The target is a ribosomal protein S18 acetylase RimI-like enzyme from Alphaproteobacteria.

Target sequence: MTLKSATPIPALTHAASLGISLREMTARDMQFLAQVYRSTREEELALTPWNEDQKHAFISMQFRAQHEHYQAHYPDALWLIIQRSGEAIGRLYLERWQSEHRIIDIALLPAHRGAGIGGAILRDLTDEASAANKAVGIHVEKANPAMALYHRLGFVTVEDKGVYDLLRRSTDAKAIR

Starting minibinder: MLEEILEEFEEVYDEKLEEHEKTGLGELFEKKYEEFRKMMRRKYRENPDMPGSLIRSFLRSFLLAFK

Co-folded model of the target and the binder:
């Protein structure tokens, strides 16, 4: 098995205090990652007249399309599993660019949302980028309930991309007063 | 109803296709969108009473998957 290994996994401090760690994705995580993806679309699925097999088939097609796109579009990304006390609870996809760290995707299973975990991870990621004098960028769906959290962390909308916005947090070197 | 909604999304689709062509991924995006449309047409024929708001939500979710 060939492992991707050019860049270090982010060090966590805020998130580590909540029992959070990161590891690299492997092929054995695909079923888990499909579960994470489905969890972000459950409200839509609940409105369909479909049975579970039909919902599973639809979501599997969508997950596979997203996964293939991410792999092709972000070839140097870190594909990370978010863990709480050793148990997989979400995904974090990140690519470090020359002037910006791009958070491609961050998602937690529903049972782990609303407990400050996402905010702690984001603080650790923005702290890392600030130490490297880089911005942080993320595409956020317009209806995402975490939009207020991004704004509190200093992200601002820099581009309307239709169904989602590009948000960016400037380097602390530029914002330090 | 489905075809009218697909027409509503033509501009967003064209913008995304153009974006992915710049990175060499236009053919992949185009193929996946065609597969998605074929599946949506099949689902709509099976359930013509599907609400337009739900169809729009699925289209937005598809485009979001290609961010």
């Amino acid at each position: 098995m060939t492992l991707k290994s050019a860049t270090p996994i982010p060090a966590l401090t805020h998130a580590a205090s909540l029992g959070i760690s990161l590891r690299e994705m492997t092929a054995r995580d695909m079923q888990f990652l499909a579960q994470v993806y489905r969890s972000t679309r459950e409200e839509e699925l609940a409105l369909t007249p479909w049975n579970e097999d039909q919902k599973h088939a639809f979501i599997s097609m969508q997950f596979r399309a997203q996964h293939e796109h991410y792999q092709a579009h972000y070839p140097d990304a870190l594909w990370l599993i978010i863990q709480r006390s050793g148990e997989a609870i979400g995904r974090l996809y990140l690519e470090r660019w020359q002037s910006e760290h791009r958070i491609i995707d961050i998602a937690l299973l529903p049972a782990h949302r609303g407990a400050g975990i996402g905010g702690a991870i984001l603080r650790d990621l923005t702290d890392e980028a600030s130490a490297a004098n880089k911005a942080v960028g993320i595409h956020v769906e317009k209806a995402n309930p975490a939009m207020a959290l991004y704004h509190r962390l200093g992200f601002v909308t820099v581009e309307d991309k239709g169904v989602y916005d590009l948000l960016r947090r400037s380097t602390d070197a530029k914002a330090i007063r | 109803m489905l075809e009218e909604i697909l027409e509503e999304f033509e501009e967003v689709y064209d913008e995304k296709l153009e974006e992915h062509e710049k990175t060499g991924l236009g053919e992949l995006f185009e193929k996946k969108y065609e597969e998605f449309r074929k599946m949506m047409r099949r689902k709509y024929r099976e359930n013509p009473d599907m609400p337009g708001s739900l169809i729009r939500s699925f289209l937005r979710s598809f485009l979001l998957a290609f961010k």

Every structure and every effect on binding described here is predicted by computation, not measured.

## Variant 1: Ser57Asn/Ala65Val/Phe66Val

The starting minibinder is the first parent sequence. In its third helix, Ser57 hydrogen-bonds to target Glu44, Ala65 touches target Gln66, and Phe66 lies against target Ala65 and His69. The variant ranks worse and is set aside. It has no reliable pose to inspect, but valine branches close to the backbone, and two in a row may unsettle the helix end.

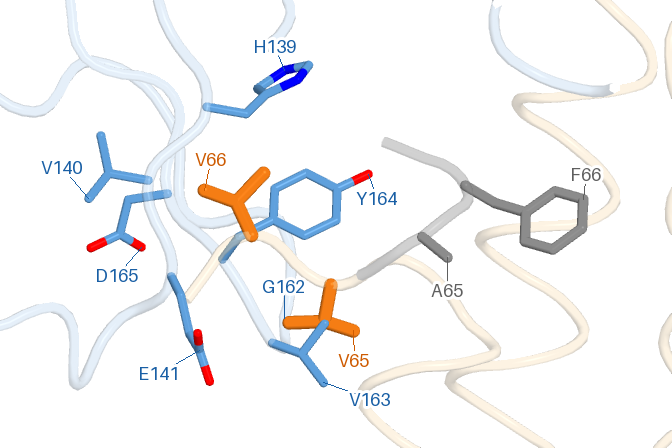
Ala65Val/Phe66Val laid onto the parent's pose near target His139, Glu141 and Tyr164, with old side chains gray, new ones orange and target residues blue. The close-ups each come from a single predicted structure, whose polar contacts are dashed; a bond that most other predictions lack is treated as absent in the text.

## Variant 2: Glu19Ser/Phe58Val/Phe62Gln

Binder Glu19 forms a salt bridge with target Lys161. Binder Phe58 nestles among the target's Glu44, Thr48, Trp50 and its own Phe58, while binder Phe62 only grazes target Gln62. This combination ranks far lower, and its placement is uncertain. Removing two aromatic rings plausibly costs hydrophobic packing, though losing the charge pair could also matter.

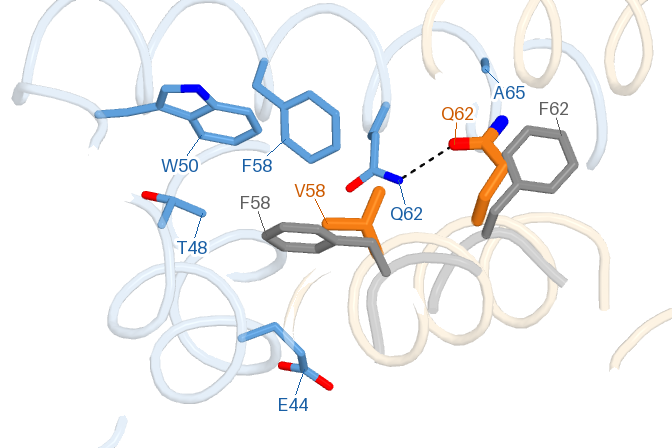
Phe58Val/Phe62Gln beside target Glu44, Trp50, Phe58 and Gln62.

## Variant 3: Phe36Ser/Met39Lys

From the binder's second helix, Phe36 contacts target Phe58 and Gln62, and Met39 contacts target Phe58 and Met61. Replacing both ranks far worse. No dependable pose emerges, probably because a small polar group and a charge are poor partners for this greasy patch.

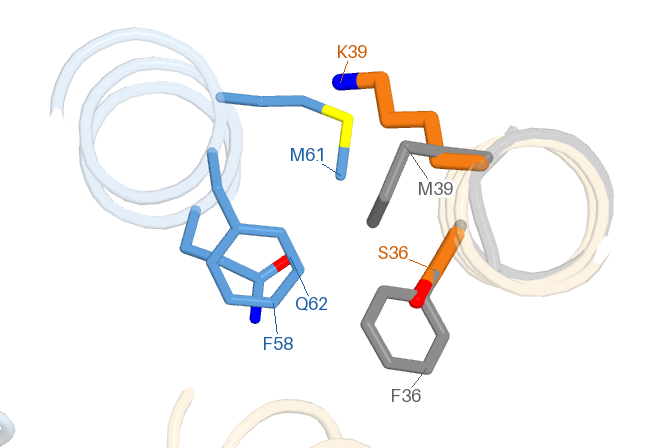
Phe36Ser/Met39Lys laid onto the parent's pose by target Phe58, Met61 and Gln62.

## Variant 4: Phe58Asn/Phe62Met

These changes replace the binder rings beside target Trp50 and Gln62, respectively. The result ranks lower. Asn58 makes a backbone hydrogen bond with target Glu44 and still meets target Phe58, but no longer reaches Thr48 or Trp50. Binder Met62 makes little contact, and binder Asn47 leaves target Pro49. Thinner nonpolar cover around Trp50 is a likely cost.

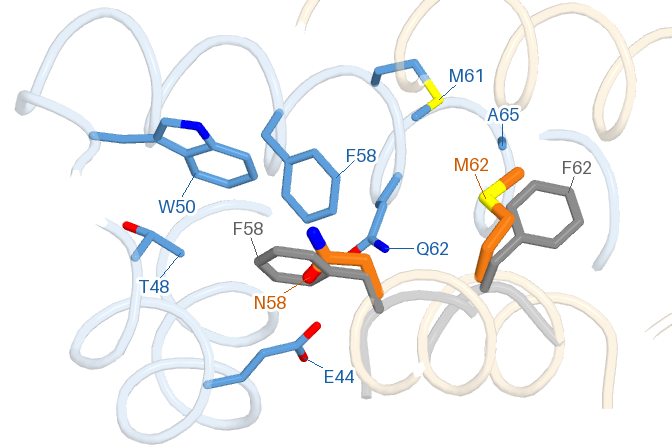
Phe58Asn/Phe62Met with target Glu44, Thr48, Trp50, Phe58 and Gln62.

## Variant 5: Asn47His/Ala65Leu

Asn47, in a binder loop, rests on target Pro49, and binder Ala65 reaches only target Gln66. The pair ranks better and enters the parent sequence. His47 keeps the proline contact, while Leu65 spans target Tyr37, Gln62 and Gln66, although binder Phe66 loses target Ala65. Leucine probably fills space that alanine leaves empty, but neither change is tested alone.

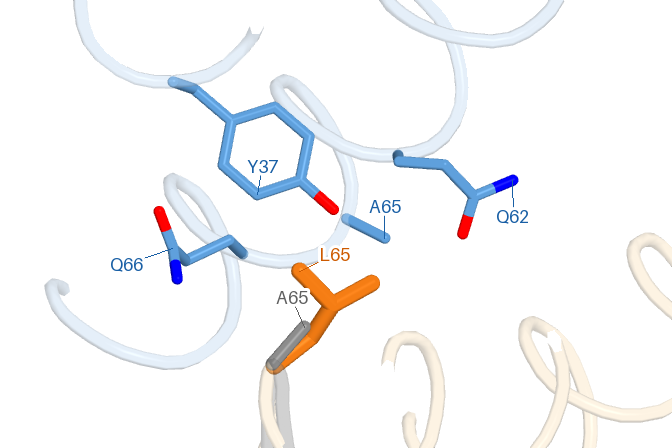
Ala65Leu among target Tyr37, Gln62, Ala65 and Gln66.

## Variant 6: Phe36Glu/Leu65Asn

Binder Phe36 covers target Phe58 and Gln62, and the newly placed Leu65 reaches target Tyr37. With both made polar, the design ranks far lower and cannot be placed reliably. Burying glutamate and asparagine means stripping away their water, a cost these sites seem unable to repay.

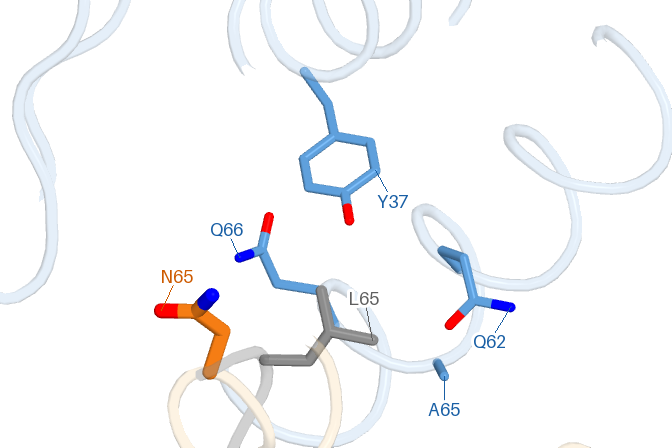
Leu65Asn laid onto the parent's pose near target Tyr37, Gln62 and Gln66.

## Variant 7: Lys32Arg/Lys67Arg

Binder Lys32 touches target Ala65 and pairs with Glu68. The binder's terminal Lys67 pairs with target Asp105, lies against His139 and Tyr164, and hydrogen-bonds to Tyr70 and the Ile104 backbone. The ranking is about the same, so the parent sequence stays. Both arginines preserve the salt bridges, which may explain the tie, although Arg32 approaches target Arg64 and Arg67 loses the Ile104 bond.

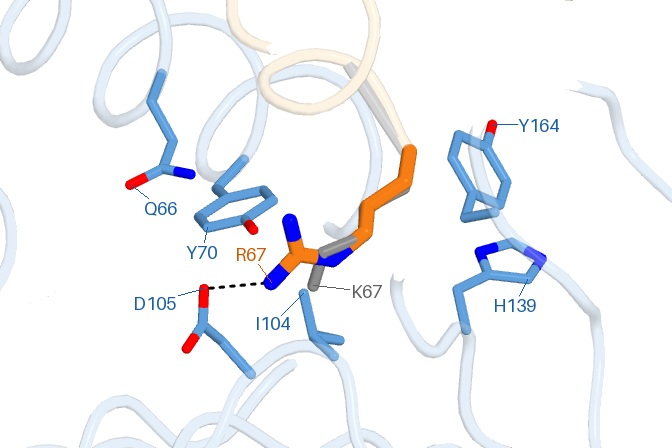
Lys67Arg with target Tyr70, Ile104, Asp105, His139 and Tyr164.

## Variant 8: Lys32Met/Lys67Arg

The same binder lysines, partners of target Glu68 and Asp105, now become methionine and arginine. This version ranks worse. Met32 touches Glu68 without a salt bridge. Arg67 keeps Asp105, but loses the bonds to target Tyr70 and Ile104 and sits near the positive target Arg91. Weaker charge complementarity across the two sites may be responsible.

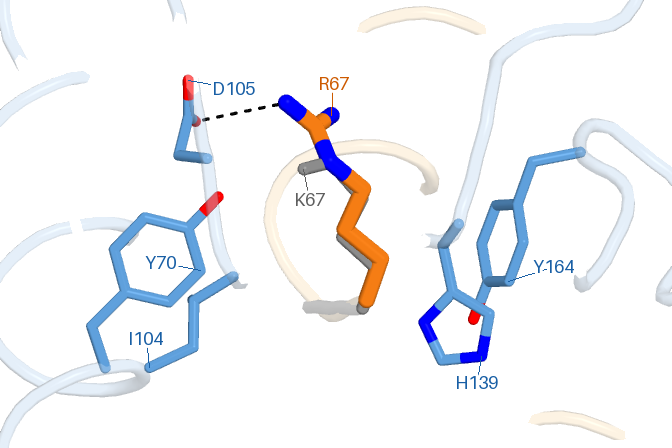
Lys67Arg beside target Tyr70, Ile104 and Asp105.

## Variant 9: Thr23Leu/Phe58Ile

Thr23, in the binder's first helix, leans on target His73, and binder Phe58 occupies the site by target Thr48 and Trp50. The variant ranks lower. Leu23 retains His73, while Ile58 keeps most of the ring's partners but misses Thr48. Binder Leu54 and Ser57 also stop packing against target Glu44, so isoleucine's branching near the backbone may fit awkwardly.

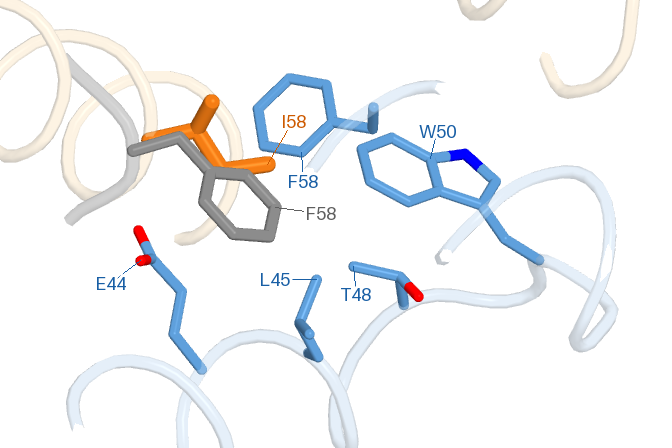
Phe58Ile among target Glu44, Thr48, Trp50 and Phe58.

## Variant 10: Leu54His/Phe58Leu/Arg60Met

Along the binder's third helix, Leu54 meets target Glu44, Leu47 and Thr48, Phe58 adjoins target Trp50, and Arg60 rests on target Val163. Changing all three ranks far worse and leaves no trustworthy pose. A polar histidine may suit the Leu47 surface poorly, but the effects cannot be separated.

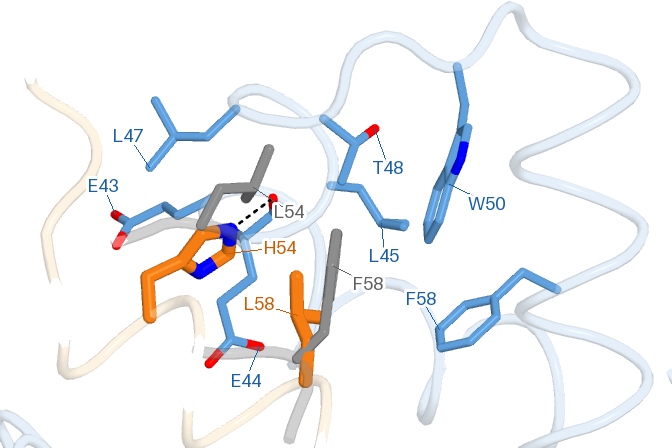
Leu54His/Phe58Leu near target Glu44, Leu47, Thr48 and Trp50.

## Variant 11: Lys32Leu/Lys43Leu

Binder Lys32 bridges to target Glu68, and binder Lys43 lies along target Trp50. The double leucine ranks higher and becomes the parent sequence. Leu43 contacts target Trp50, Gln54 and Phe58, plausibly suiting that aromatic patch better than a charged side chain does. Leu32 keeps target Ala65 while binder Lys31 takes over the Glu68 bridge, which may offset the lost charge. The gain comes despite binder Lys67 losing hydrogen bonds to target His69 and Tyr70.

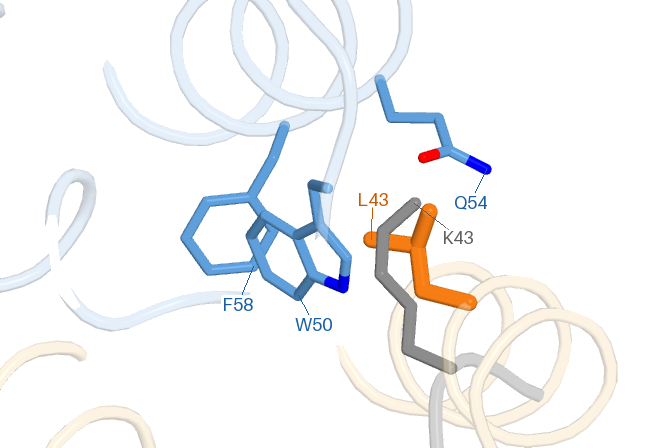
Lys43Leu with target Trp50, Gln54 and Phe58.

## Variant 12: Glu46Ala/Ser61Gly

Binder Glu46 hydrogen-bonds to target Gln54, and binder Ser61 to target Arg41 and Glu44. The ranking hardly moves, and neither change is kept. The smaller residues only skim the target, while binder Lys67 gains a salt bridge to target Asp105. The lost bonds may be worth little more than bonds to water, or that bridge may compensate.

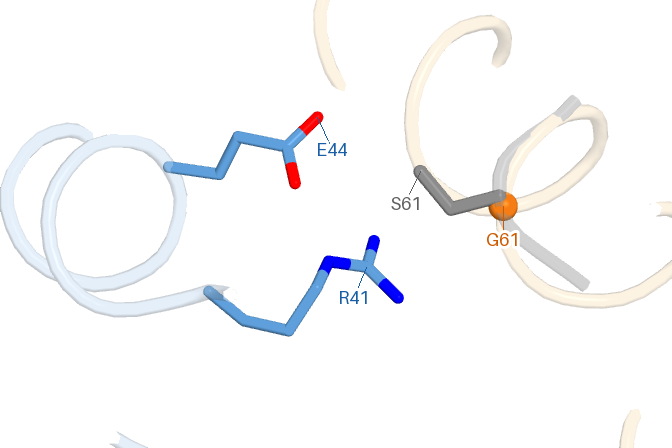
Ser61Gly beside target Arg41 and Glu44.

## Variant 13: Glu46Lys/Leu64Ile

Binder Glu46 bonds to target Gln54, and binder Leu64 sits against target Glu141, Val163 and Tyr164. This variant ranks about level with the parent sequence, which is retained. Lys46 scarcely reaches Gln54, Ile64 gives up Glu141, and binder Ser61 loses its bond to target Glu44. These polar partners appear fairly dispensable.

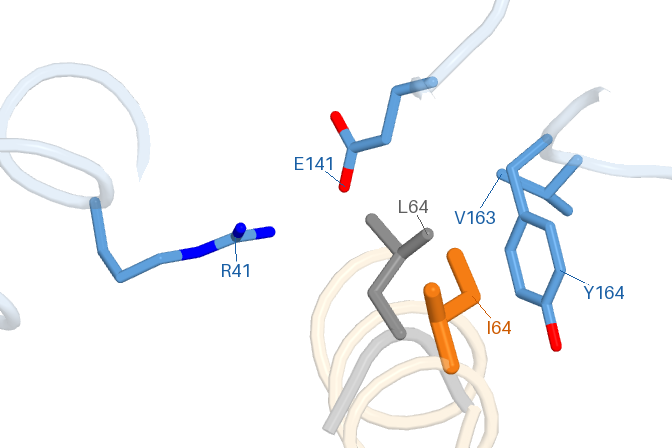
Leu64Ile near target Glu141, Val163 and Tyr164.

## Variant 14: Met39Arg/Leu65Tyr

Binder Met39 covers target Ala57, Phe58 and Met61, and binder Leu65 fits between target Tyr37, Gln62 and Gln66. Their replacements rank worse. Arg39 loses Ala57, Tyr65 loses Gln62, and the hydrogen bonds from binder Lys16 to target Tyr164 and binder Ser61 to target Glu44 disappear. Charge on a nonpolar patch, an oversized ring, or both could be shifting the fit.

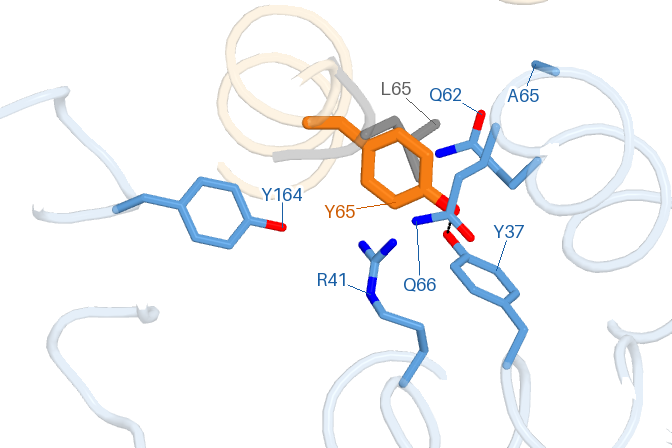
Leu65Tyr among target Tyr37, Arg41, Gln62 and Gln66.

## Variant 15: Leu25Ile/Met50Phe/Lys67Pro

On the binder, Leu25 touches target Ala72 and His73, Met50 touches target Trp50, and Lys67 lies against target His139 and Tyr164. Together the changes rank lower. Phe50 adds target Thr48 and Pro49, but Ile25 loses Ala72, and Tyr164 loses both its contact with position 67 and its bond to binder Lys16. The losses seem to outweigh the added packing.

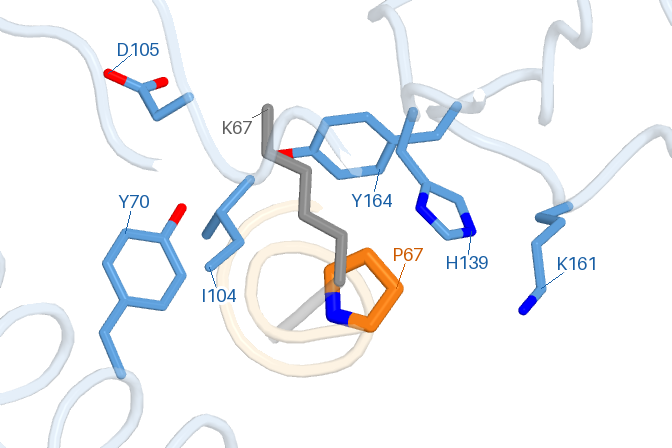
Lys67Pro with target Asp105, His139 and Tyr164.

## Variant 16: Tyr33Phe/Ser57Arg/Phe58Leu

Binder Tyr33 has no consistent target contact, Ser57 hydrogen-bonds to target Glu44, and binder Phe58 meets target Glu44, Thr48, Trp50 and Phe58. The trio ranks better and is carried into the parent sequence. Arg57 lies against target Leu47, Leu58 keeps all the ring's partners except Thr48, and binder Lys67 regains bonds to target His69 and Asp105. Phe33 stays clear of the target.

Isoleucine at 58 reaches the same partners in a variant that ranks lower, so contacts there do not explain the gain. Leucine and arginine both favor helices, which may help. The result also suggests that leucine alone does not account for variant 10.

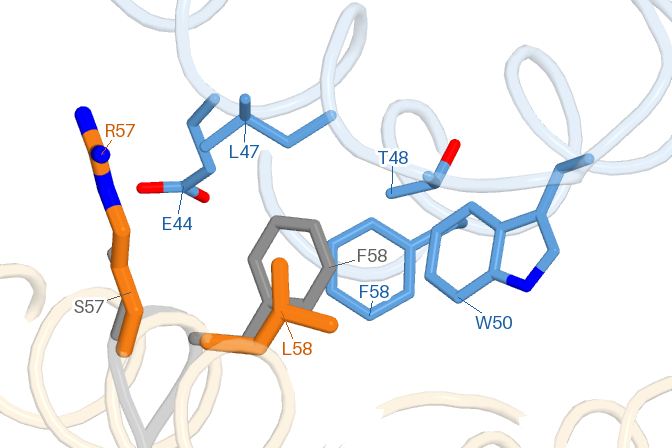
Ser57Arg/Phe58Leu beside target Glu44, Leu47, Trp50 and Phe58.

## Variant 17: Glu15Arg/Thr23Ile

In the binder's first helix, Glu15 makes no lasting contact and Thr23 now just brushes target His73. The ranking is essentially unchanged, and the parent sequence stands. The new residues engage the target no more than the old, probably because both positions are peripheral.

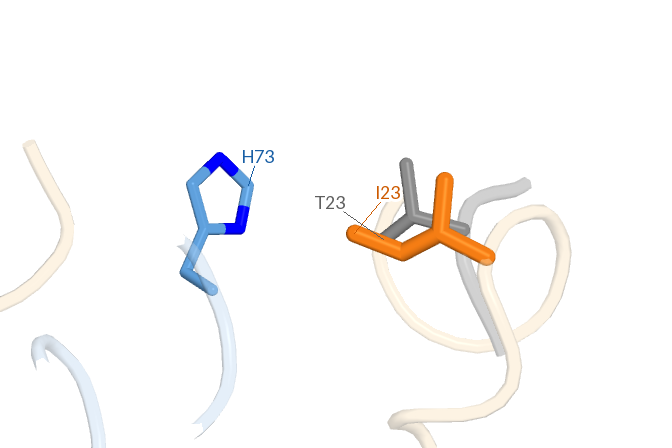
Thr23Ile next to target His73.

## What the predictions favor

The best design is variant 16: MLEEILEEFEEVYDEKLEEHEKTGLGELFEKLFEEFRKMMRRLYREHPDMPGSLIRRLLRSFLLLFK

It carries Lys32Leu/Tyr33Phe/Lys43Leu/Asn47His/Ser57Arg/Phe58Leu/Ala65Leu, ranks far better than the start, and has a confidently predicted interface.

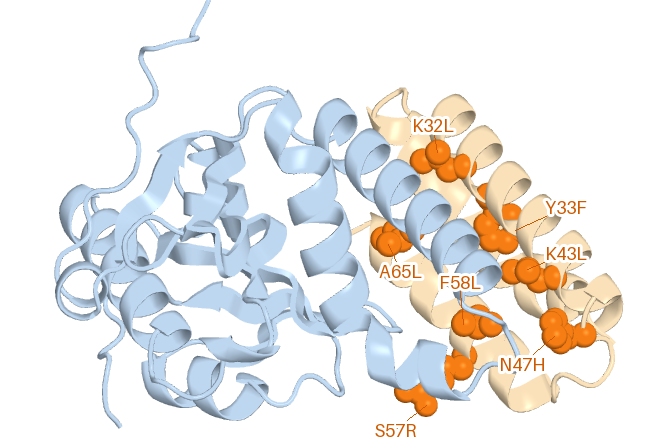
The final complex, with the target pale blue, the binder pale orange and side chains that differ from the start as orange spheres.

Because changes always come in groups, preferences at single positions are inferences. The predictions chiefly favor nonpolar cover over target Trp50, Phe58 and Met61, supplied by binder Phe36, Met39, Met40, Leu43, Met50 and Leu58. Binder His47, Leu54 and Arg57 extend it across target Leu47 to Pro49. Position 58 accommodates phenylalanine or leucine, and position 65 favors a leucine reaching target Tyr37.

Around this core, the predictions favor positive binder residues near target Glu68 and Asp105, here Lys31 and Lys67, and continued contact with target Tyr164. Binder positions 15, 23, 46 and 61 look tolerant. The binder changes to avoid are those seen in lower-ranking variants: polar or charged residues at 36, 39, 54, 58 or 65, valine or isoleucine at 58, paired valines at 65 and 66, tyrosine at 65, and proline at 67.